Our target is the endoribonuclease YbeY from Pseudomonadota: MPAQALEKQKPHNRKNSVFEVTLRIVDKEEMSILNARFRYKQGPTNVLSFPCELPTGIKLKTLPLGDIVICADIVNQEAQVQQKSTDAHWVHMLVHGILHLLGFDHATTHDAEIMESEEIRILTLMGFPNPYH

Our starting binder is an antibody Fv: VH: QVQLQQSGAELVKPGASVKISCKASGYTYKADYINWVKQRPGKGLEWIGQIFLVNGDTNYNGKFKGKATLTADKSSSTAYMQFSSLTSEDSAVYFCARSFGIFPGGFHYWGQGTTLTVSS VL: DIQMTQTTSSLSASLGDRVSISCRASQDISGYLNWYQQKPDGTVKLLIHYASLLHSGVPSRFSGSGFGTDYSLTITNLEQEDIATYFCQQTYGDSYTFGAGTKLEIK

Co-folded model of the target and the binder:
């Protein structure tokens, strides 16, 4: 199931290129297999991101970022436990996954602050509350 | 710690051309832009334009279109700004600044500036 | 182009004071507003982006507010290191424009 979420909110400073993200929704069993195989961790998780390399020096109309895999059951359960709207939590998980595909990480305090700040900005632009309250 | 290193000061004559470089380090973002900003005393800061490092796409402030040319060499992580037909009005400090993300946002990192002096 | 107006060109204040710097856009910019500090040596750094989001490493005594056309930067407990010129910038339009700057001096 491909997703074109980024192209509808294209940046004001690009002319002929759009980002493309593939979204896959999975159950707990499939997520557990992926998490073990690609992250060496037992059990399911909420979101996994699989970046793809962008070609260099060539103009492309579509810039593929990679794949986001979301376990719907876990995201819905987390929304309930954290007393968040289901929509707000889903959008946060998608934004988080997309930022990972774009090269953001949270390995250092500085990197985490940059990434969280961008998450807050995007969510606020979309009409959702700050998820880090 | 400096993440953008600009080429040194330039002293040139009217009518000449100049090319200023901006070398970026630590690139990890796919939506990564180098912006160029002019600063003259009394005129404040003027955005010249930006270049998307992945594919070289450019956006210019209309005031600088035809005056400035932005290019990049992805293999060396270096952006360039070239001016042609220089006049005394082009004497200024020029900054490069890095921005990133899906939506236009803050310029998170700035170079040290390059002083250009155009004199006869 | 969207014009950004900082009506105060210079400010003088004492250590420990609270100051606010205003910035007005010629049209609604929907929070696409950034604040920068330029030190006397010419170095520039981001303070605030998207009107109110504090950039990493910036002291919490800096804050930003506003939406639409009217924005402000507030600095509390002024310190000697805050001697600088402060610029607002919009990134809503096709050309990104800066205010003329507000120079802060400490008596």
């Amino acid at each position: 199931m491909p997703a074109q979420a980024l192209e509808k909110q294209k940046p004001h400073n690009r002319k002929n290129s759009v980002f493309e993200v593939t979204l896959r929704i999975v159950d707990k069993e499939e997520m557990s297999i992926l998490n073990a195989r690609f992250r060496y961790k037992q059990g399911p998780t909420n979101v996994l991101s699989f970046p793809c390399e962008l070609p260099t020096g060539i103009k492309l109309k579509t810039l593929p970022l990679g794949d986001i895999v979301i376990c719907a059951d876990i995201v819905n359960q987390e929304a309930q436990v954290q007393q968040k709207s289901t929509d707000a939590h889903w959008v946060h998980m998608l934004v988080h996954g997309i930022l990972h595909l774009l090269g953001f990480d949270h390995a250092t305090t500085h990197d985490a602050e940059i990434m969280e700040s961008e998450e807050i900005r995007i969510l606020t632009l979309m009409g959702f509350p700050n998820p880090y309250h | 710690q400096v993440q953008l290193q600009q080429s040194g000061a330039e002293l040139v004559k009217p009518g000449a051309s100049v090319k200023i470089s901006c070398k970026a380090s630590g690139y990890t973002y796919k939506a990564d832009y180098i912006n160029w900003v002019k600063q003259r005393p009394g005129k404040g800061l003027e955005w010249i334009g930006q270049i998307f490092l992945v594919n070289g796409d450019t956006n210019y402030n209309g005031k600088f279109k035809g005056k400035a040319t932005l290019t990049a060499d992805k293999s060396s992580s270096t952006a360039y700004m070239q001016f042609s037909s220089l006049t005394s009005e082009d004497s200024a400090v020029y900054f490069c600044a890095r921005s990133f993300g899906i939506f236009p946002g803050g310029f998170h990192y700035w170079g040290q500036g390059t002083t250009l002096t155009v004199s006869s | 182009d969207i014009q950004m107006t900082q009506t105060t060109s210079s400010l003088s204040a004492s250590l420990g004071d609270r100051v606010s710097i205003s910035c007005r856009a010629s049209q609604d910019i929907s929070g696409y507003l950034n604040w920068y500090q330029q030190k006397p040596d010419g170095t520039v750094k981001l303070l605030i982006h998207y009107a109110s989001l504090l950039h990493s490493g910036v002291p919490s005594r800096f804050s930003g507010s506003g939406f639409g056309t009217d924005y402000s930067l507030t600095i509390t407990n002024l310190e000697q290191e805050d001697i600088a010129t402060y610029f607002c910038q919009q990134t809503y339009g096709d050309s990104y424009t800066f205010g003329a700057g507000t120079k802060l001096e400490i008596k």

The site spans YbeY's helices around Leu102, Ile114 and Arg121, a strand bearing Phe19, and loops including Pro11 to Arg14. Numbering runs sequentially along each chain, without an antibody scheme. Every structure and change in binding here is a prediction, with no measurement behind it.

## Heavy-chain Y33F/N59L

Let's begin with hydrogen bonds. Tyr33 bonds to YbeY's Asn13 and Arg14, and Asn59 to the Asn13 backbone. This variant is predicted to bind far worse than the parent sequence, our best design so far. It has no reliable pose, but neither new side chain can hydrogen-bond, which may explain the loss.

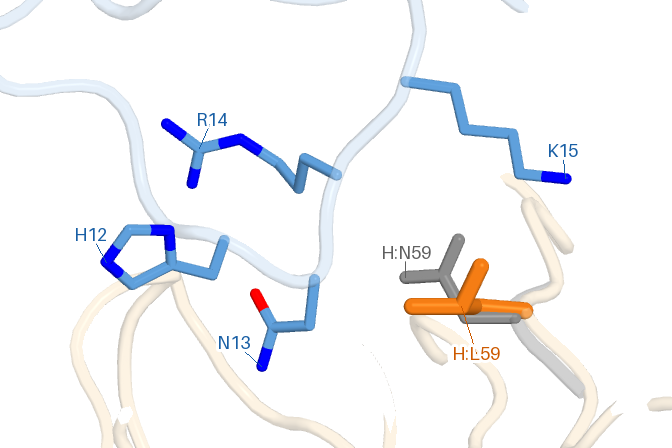
Heavy-chain N59L overlaid on the parent pose near target Asn13 and Arg14, with the old side chain gray, the new orange and the target blue. Only one of the repeated predictions is pictured each time, with dashes for its possible hydrogen bonds; a bond that most other predictions lack is treated as absent in the text.

## Heavy-chain H108Y, light-chain S56D

His108 grazes the target's Ile114, while Ser56 hydrogen-bonds to its His110 and Glu113. Predicted affinity falls sharply, and the pose is uncertain. Aspartate might repel Glu113, though the bulkier tyrosine could also be responsible.

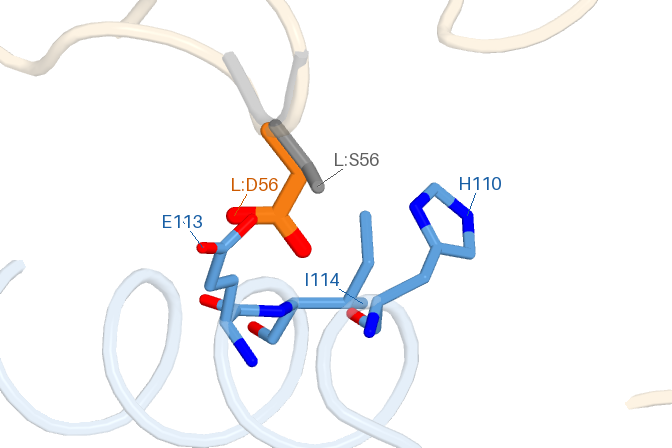
Light-chain S56D overlaid on the parent pose beside target His110 and Glu113.

## Heavy-chain F100W/I102V

In CDR-H3, Phe100 rests against YbeY's Phe104 and Ile114, and Ile102 against its Leu102. The variant is a much poorer predicted binder, with no dependable pose. Both positions stay hydrophobic, so perhaps shape matters: tryptophan may crowd, or valine fall short.

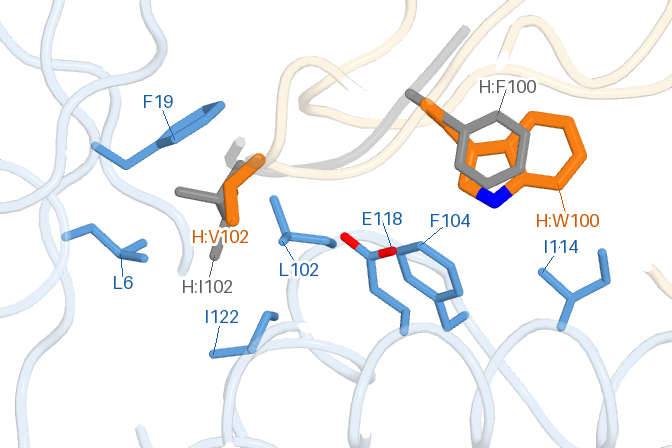
Heavy-chain F100W/I102V overlaid on the parent pose near target Leu102, Phe104 and Ile114.

## Heavy-chain Y29R/F100G

Tyr29 and Phe100 both lean on the target's Phe104. With these mutations, predicted affinity drops steeply. No convincing pose emerges, plausibly because Phe104 loses both aromatic partners.

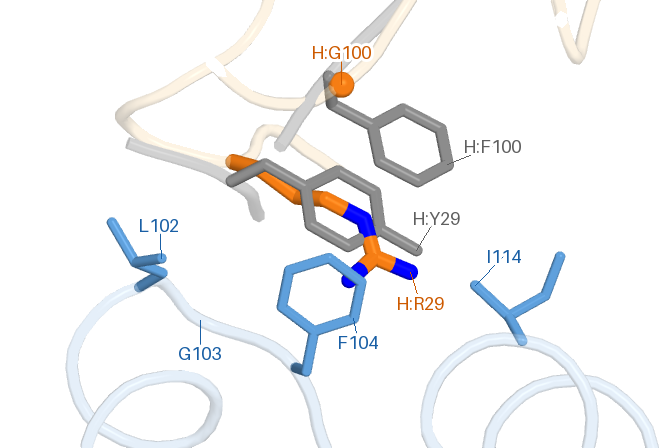
Heavy-chain Y29R/F100G overlaid on the parent pose around target Phe104.

## Heavy-chain Y33R, light-chain Y50F

We return to Tyr33, at YbeY's Asn13 and Arg14, along with Tyr50, which lies against its Arg121, Thr124 and Leu125. The variant is predicted to bind much worse and cannot be placed reliably. The new arginine may repel Arg14, or the Tyr50 hydroxyl may matter.

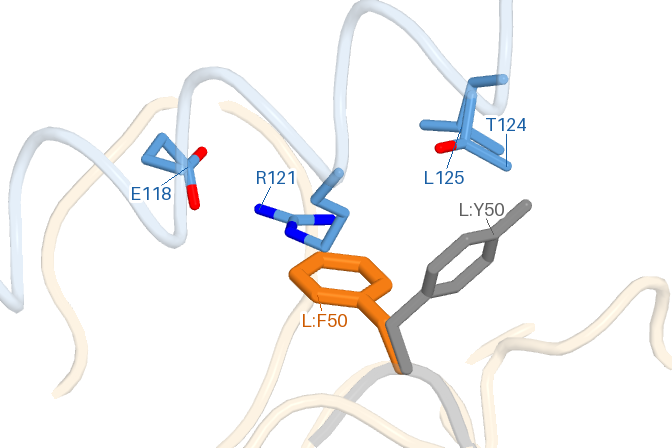
Light-chain Y50F overlaid on the parent pose near target Arg121, Thr124 and Leu125.

## Heavy-chain S99E

Ser99 in CDR-H3 has no lasting contact with the target. Glutamate here gives a better predicted binder, our new parent sequence. It forms a salt bridge with YbeY's Arg14, while heavy-chain Pro104 trades contact with the target's His12 for Arg14. The likely benefit is a negative charge with enough reach to meet this basic loop.

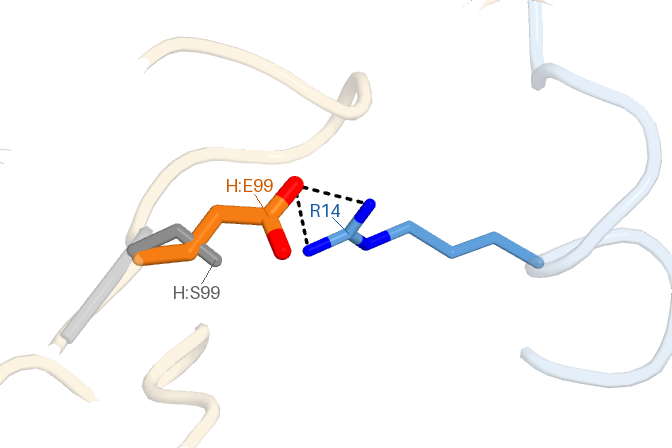
Heavy-chain S99E with target Arg14.

## Heavy-chain F52L

Phe52 in CDR-H2 sits against YbeY's Leu63. Predicted affinity falls, so we keep phenylalanine. Leucine touches the target's Phe19 instead, and heavy-chain Asp57 gains a hydrogen bond to its Ser17. That apparently does not compensate for losing the broad ring against Leu63.

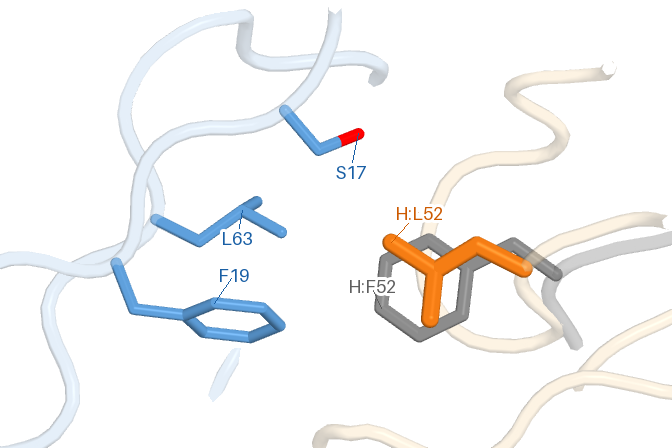
Heavy-chain F52L near target Phe19 and Leu63.

## Light-chain Y50F/D94P

Tyr50 covers the target's Arg121, Thr124 and Leu125, and Asp94 in CDR-L3 touches its His12. This is a far poorer predicted binder, without a trustworthy pose. Y50F comes under suspicion again, but proline could equally distort CDR-L3.

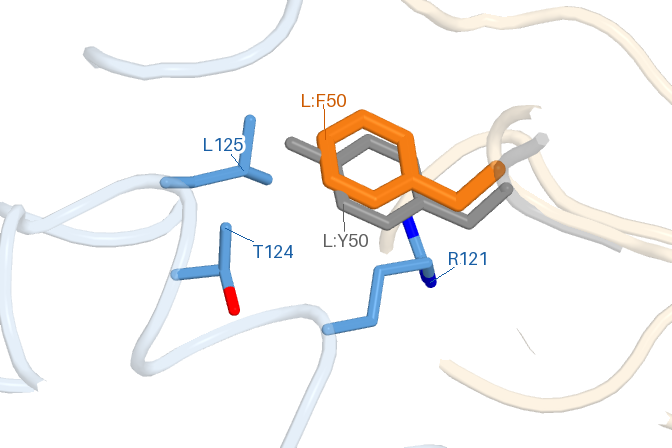
Light-chain Y50F beside target Arg121, Thr124 and Leu125.

## Heavy-chain G106P, light-chain Y32F

Gly106 has no regular target contact, and Tyr32 meets YbeY's Leu125. Predicted affinity rises, and both mutations join the parent sequence. Phe32 keeps the Leu125 contact, and Pro106 just brushes the target's Arg121. Backbone hydrogen bonding appears between heavy-chain Gly105 and Arg121, and heavy-chain Lys30 bonds to the backbone of the target's Leu65. Proline may steady CDR-H3, or phenylalanine may suit the nonpolar patch; we cannot separate them.

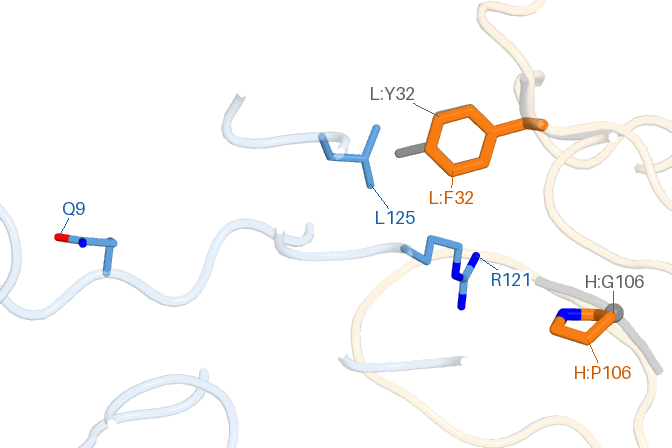
Heavy-chain G106P and light-chain Y32F near target Arg121 and Leu125.

## Heavy-chain A31G, light-chain S56T

Ala31 touches YbeY's Phe19, and Ser56 hydrogen-bonds to its His110 and Glu113. Small as these mutations are, the variant is predicted to bind far worse. Gly31 only skims Phe19, and Thr56 touches Glu113 but loses both hydrogen bonds. Heavy-chain Lys30 also loses its bond to the target's Leu65. These losses probably outweigh a new bond from heavy-chain Gln1 to His110.

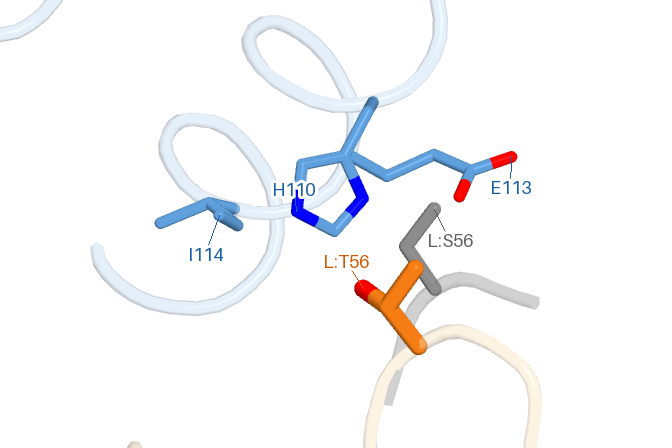
Light-chain S56T beside target His110 and Glu113.

## Heavy-chain E99D, light-chain Y50S

In the current parent sequence, Glu99 forms salt bridges with the target's Arg14 and Lys15, while Tyr50 lies on the Arg121 helix. Predicted affinity falls a long way, with no firm pose. Aspartate keeps the charge but may lack the reach, and serine gives up the ring.

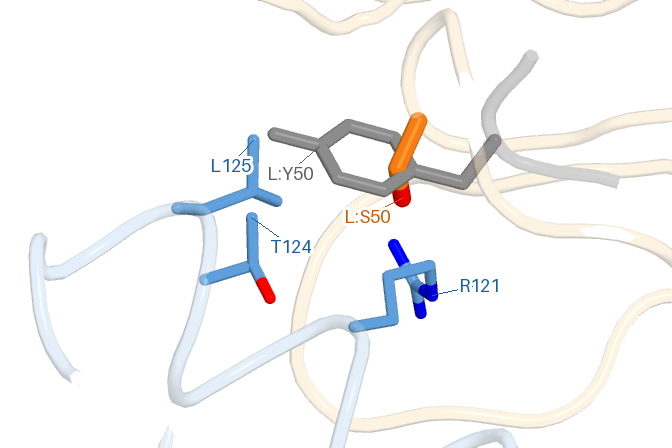
Light-chain Y50S near target Arg121, Thr124 and Leu125.

## Heavy-chain E99L, light-chain L53R

Again we change Glu99, the partner of YbeY's Arg14, now with Leu53, which contacts its Ile120 and Arg121. The result is a much poorer predicted binder whose pose is unresolved. Leucine cannot form a salt bridge, and the added arginine may repel Arg121.

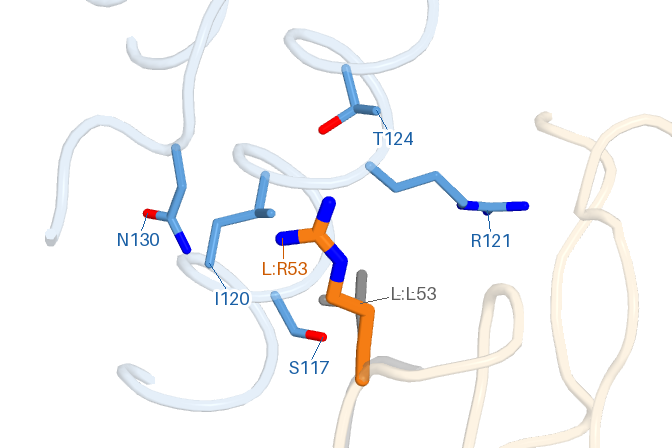
Light-chain L53R overlaid on the parent pose beside target Ile120 and Arg121.

## Heavy-chain I102D, light-chain Y50G

Ile102 nestles against the target's Leu102, and Tyr50 against its Arg121 helix. The variant is predicted to bind far worse, and no credible pose results. A charge in hydrophobic surroundings and the loss of a whole ring could each be costly.

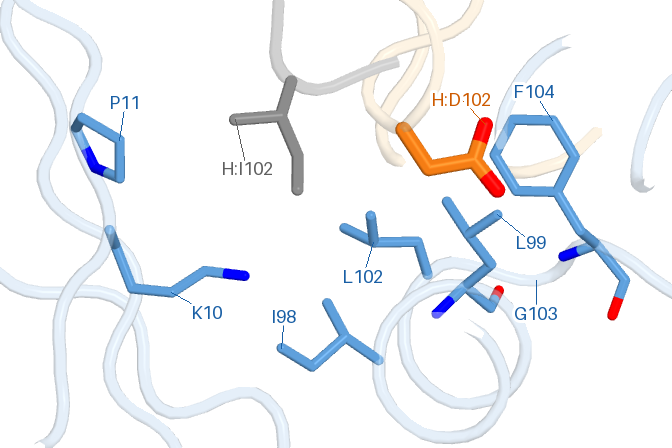
Heavy-chain I102D overlaid on the parent pose near target Ile98 and Leu102.

## Heavy-chain Y27K/I102L

Tyr27 in CDR-H1 only grazes YbeY's Gly103, Asp105 and Asp111, while Ile102 contacts its Leu102. This variant is predicted to bind better, and we keep both mutations. Lys27 forms salt bridges with both aspartates, and the new leucine reaches the target's Phe19 as well as Leu102. Light-chain Tyr92 and Tyr96 gain hydrogen bonds to the target's His12 backbone and Asn13, respectively. Charge pairing and a closer hydrophobic fit may both contribute.

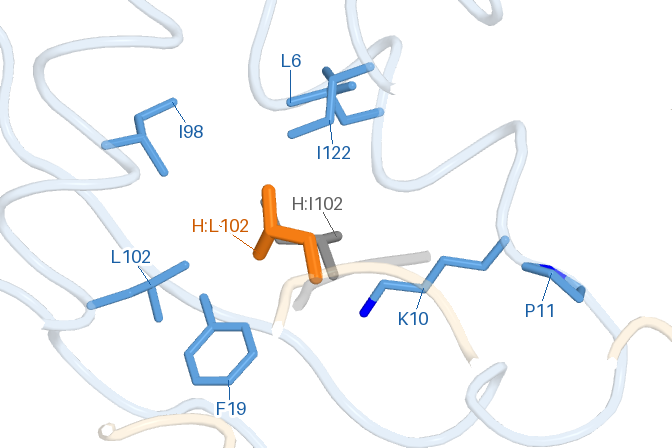
Heavy-chain I102L near target Phe19 and Leu102.

## What YbeY asks of a binder

The best design carries heavy-chain Y27K/S99E/I102L/G106P and light-chain Y32F. It is a far better predicted binder than the start, with a confidently modelled interface: VH: QVQLQQSGAELVKPGASVKISCKASGKTYKADYINWVKQRPGKGLEWIGQIFLVNGDTNYNGKFKGKATLTADKSSSTAYMQFSSLTSEDSAVYFCAREFGLFPGPFHYWGQGTTLTVSS VL: DIQMTQTTSSLSASLGDRVSISCRASQDISGFLNWYQQKPDGTVKLLIHYASLLHSGVPSRFSGSGFGTDYSLTITNLEQEDIATYFCQQTYGDSYTFGAGTKLEIK

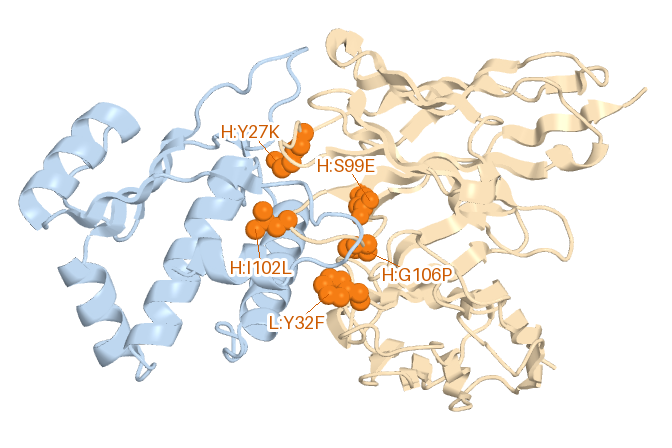
The final complex, with the target pale blue, the binder pale orange and the mutated side chains as orange spheres.

The predictions favor matched charges around a hydrophobic center. On the heavy chain, that means glutamate at 99 for YbeY's Arg14 and, less certainly, lysine at 27 for its Asp105 and Asp111. Between them, they favor aromatics at 29 and 100 against the target's Phe104, phenylalanine at 52 against its Leu63, and leucine at 102 against its Phe19 and Leu102.

Heavy-chain Phe103, Pro104 and Gly105 hold the target's Arg121 through their backbones, with proline tolerated at 106. Light-chain Phe32, Tyr50 and Leu53 cover that same helix, while heavy-chain Tyr33 and light-chain Ser56 supply hydrogen bonds.

The predictions discourage removing those bonds, shrinking the aromatic contacts, putting charge in the hydrophobic center, or facing like charges. Most of these warnings rest on paired mutations, so only heavy-chain S99E and F52L have individually established effects on predicted binding.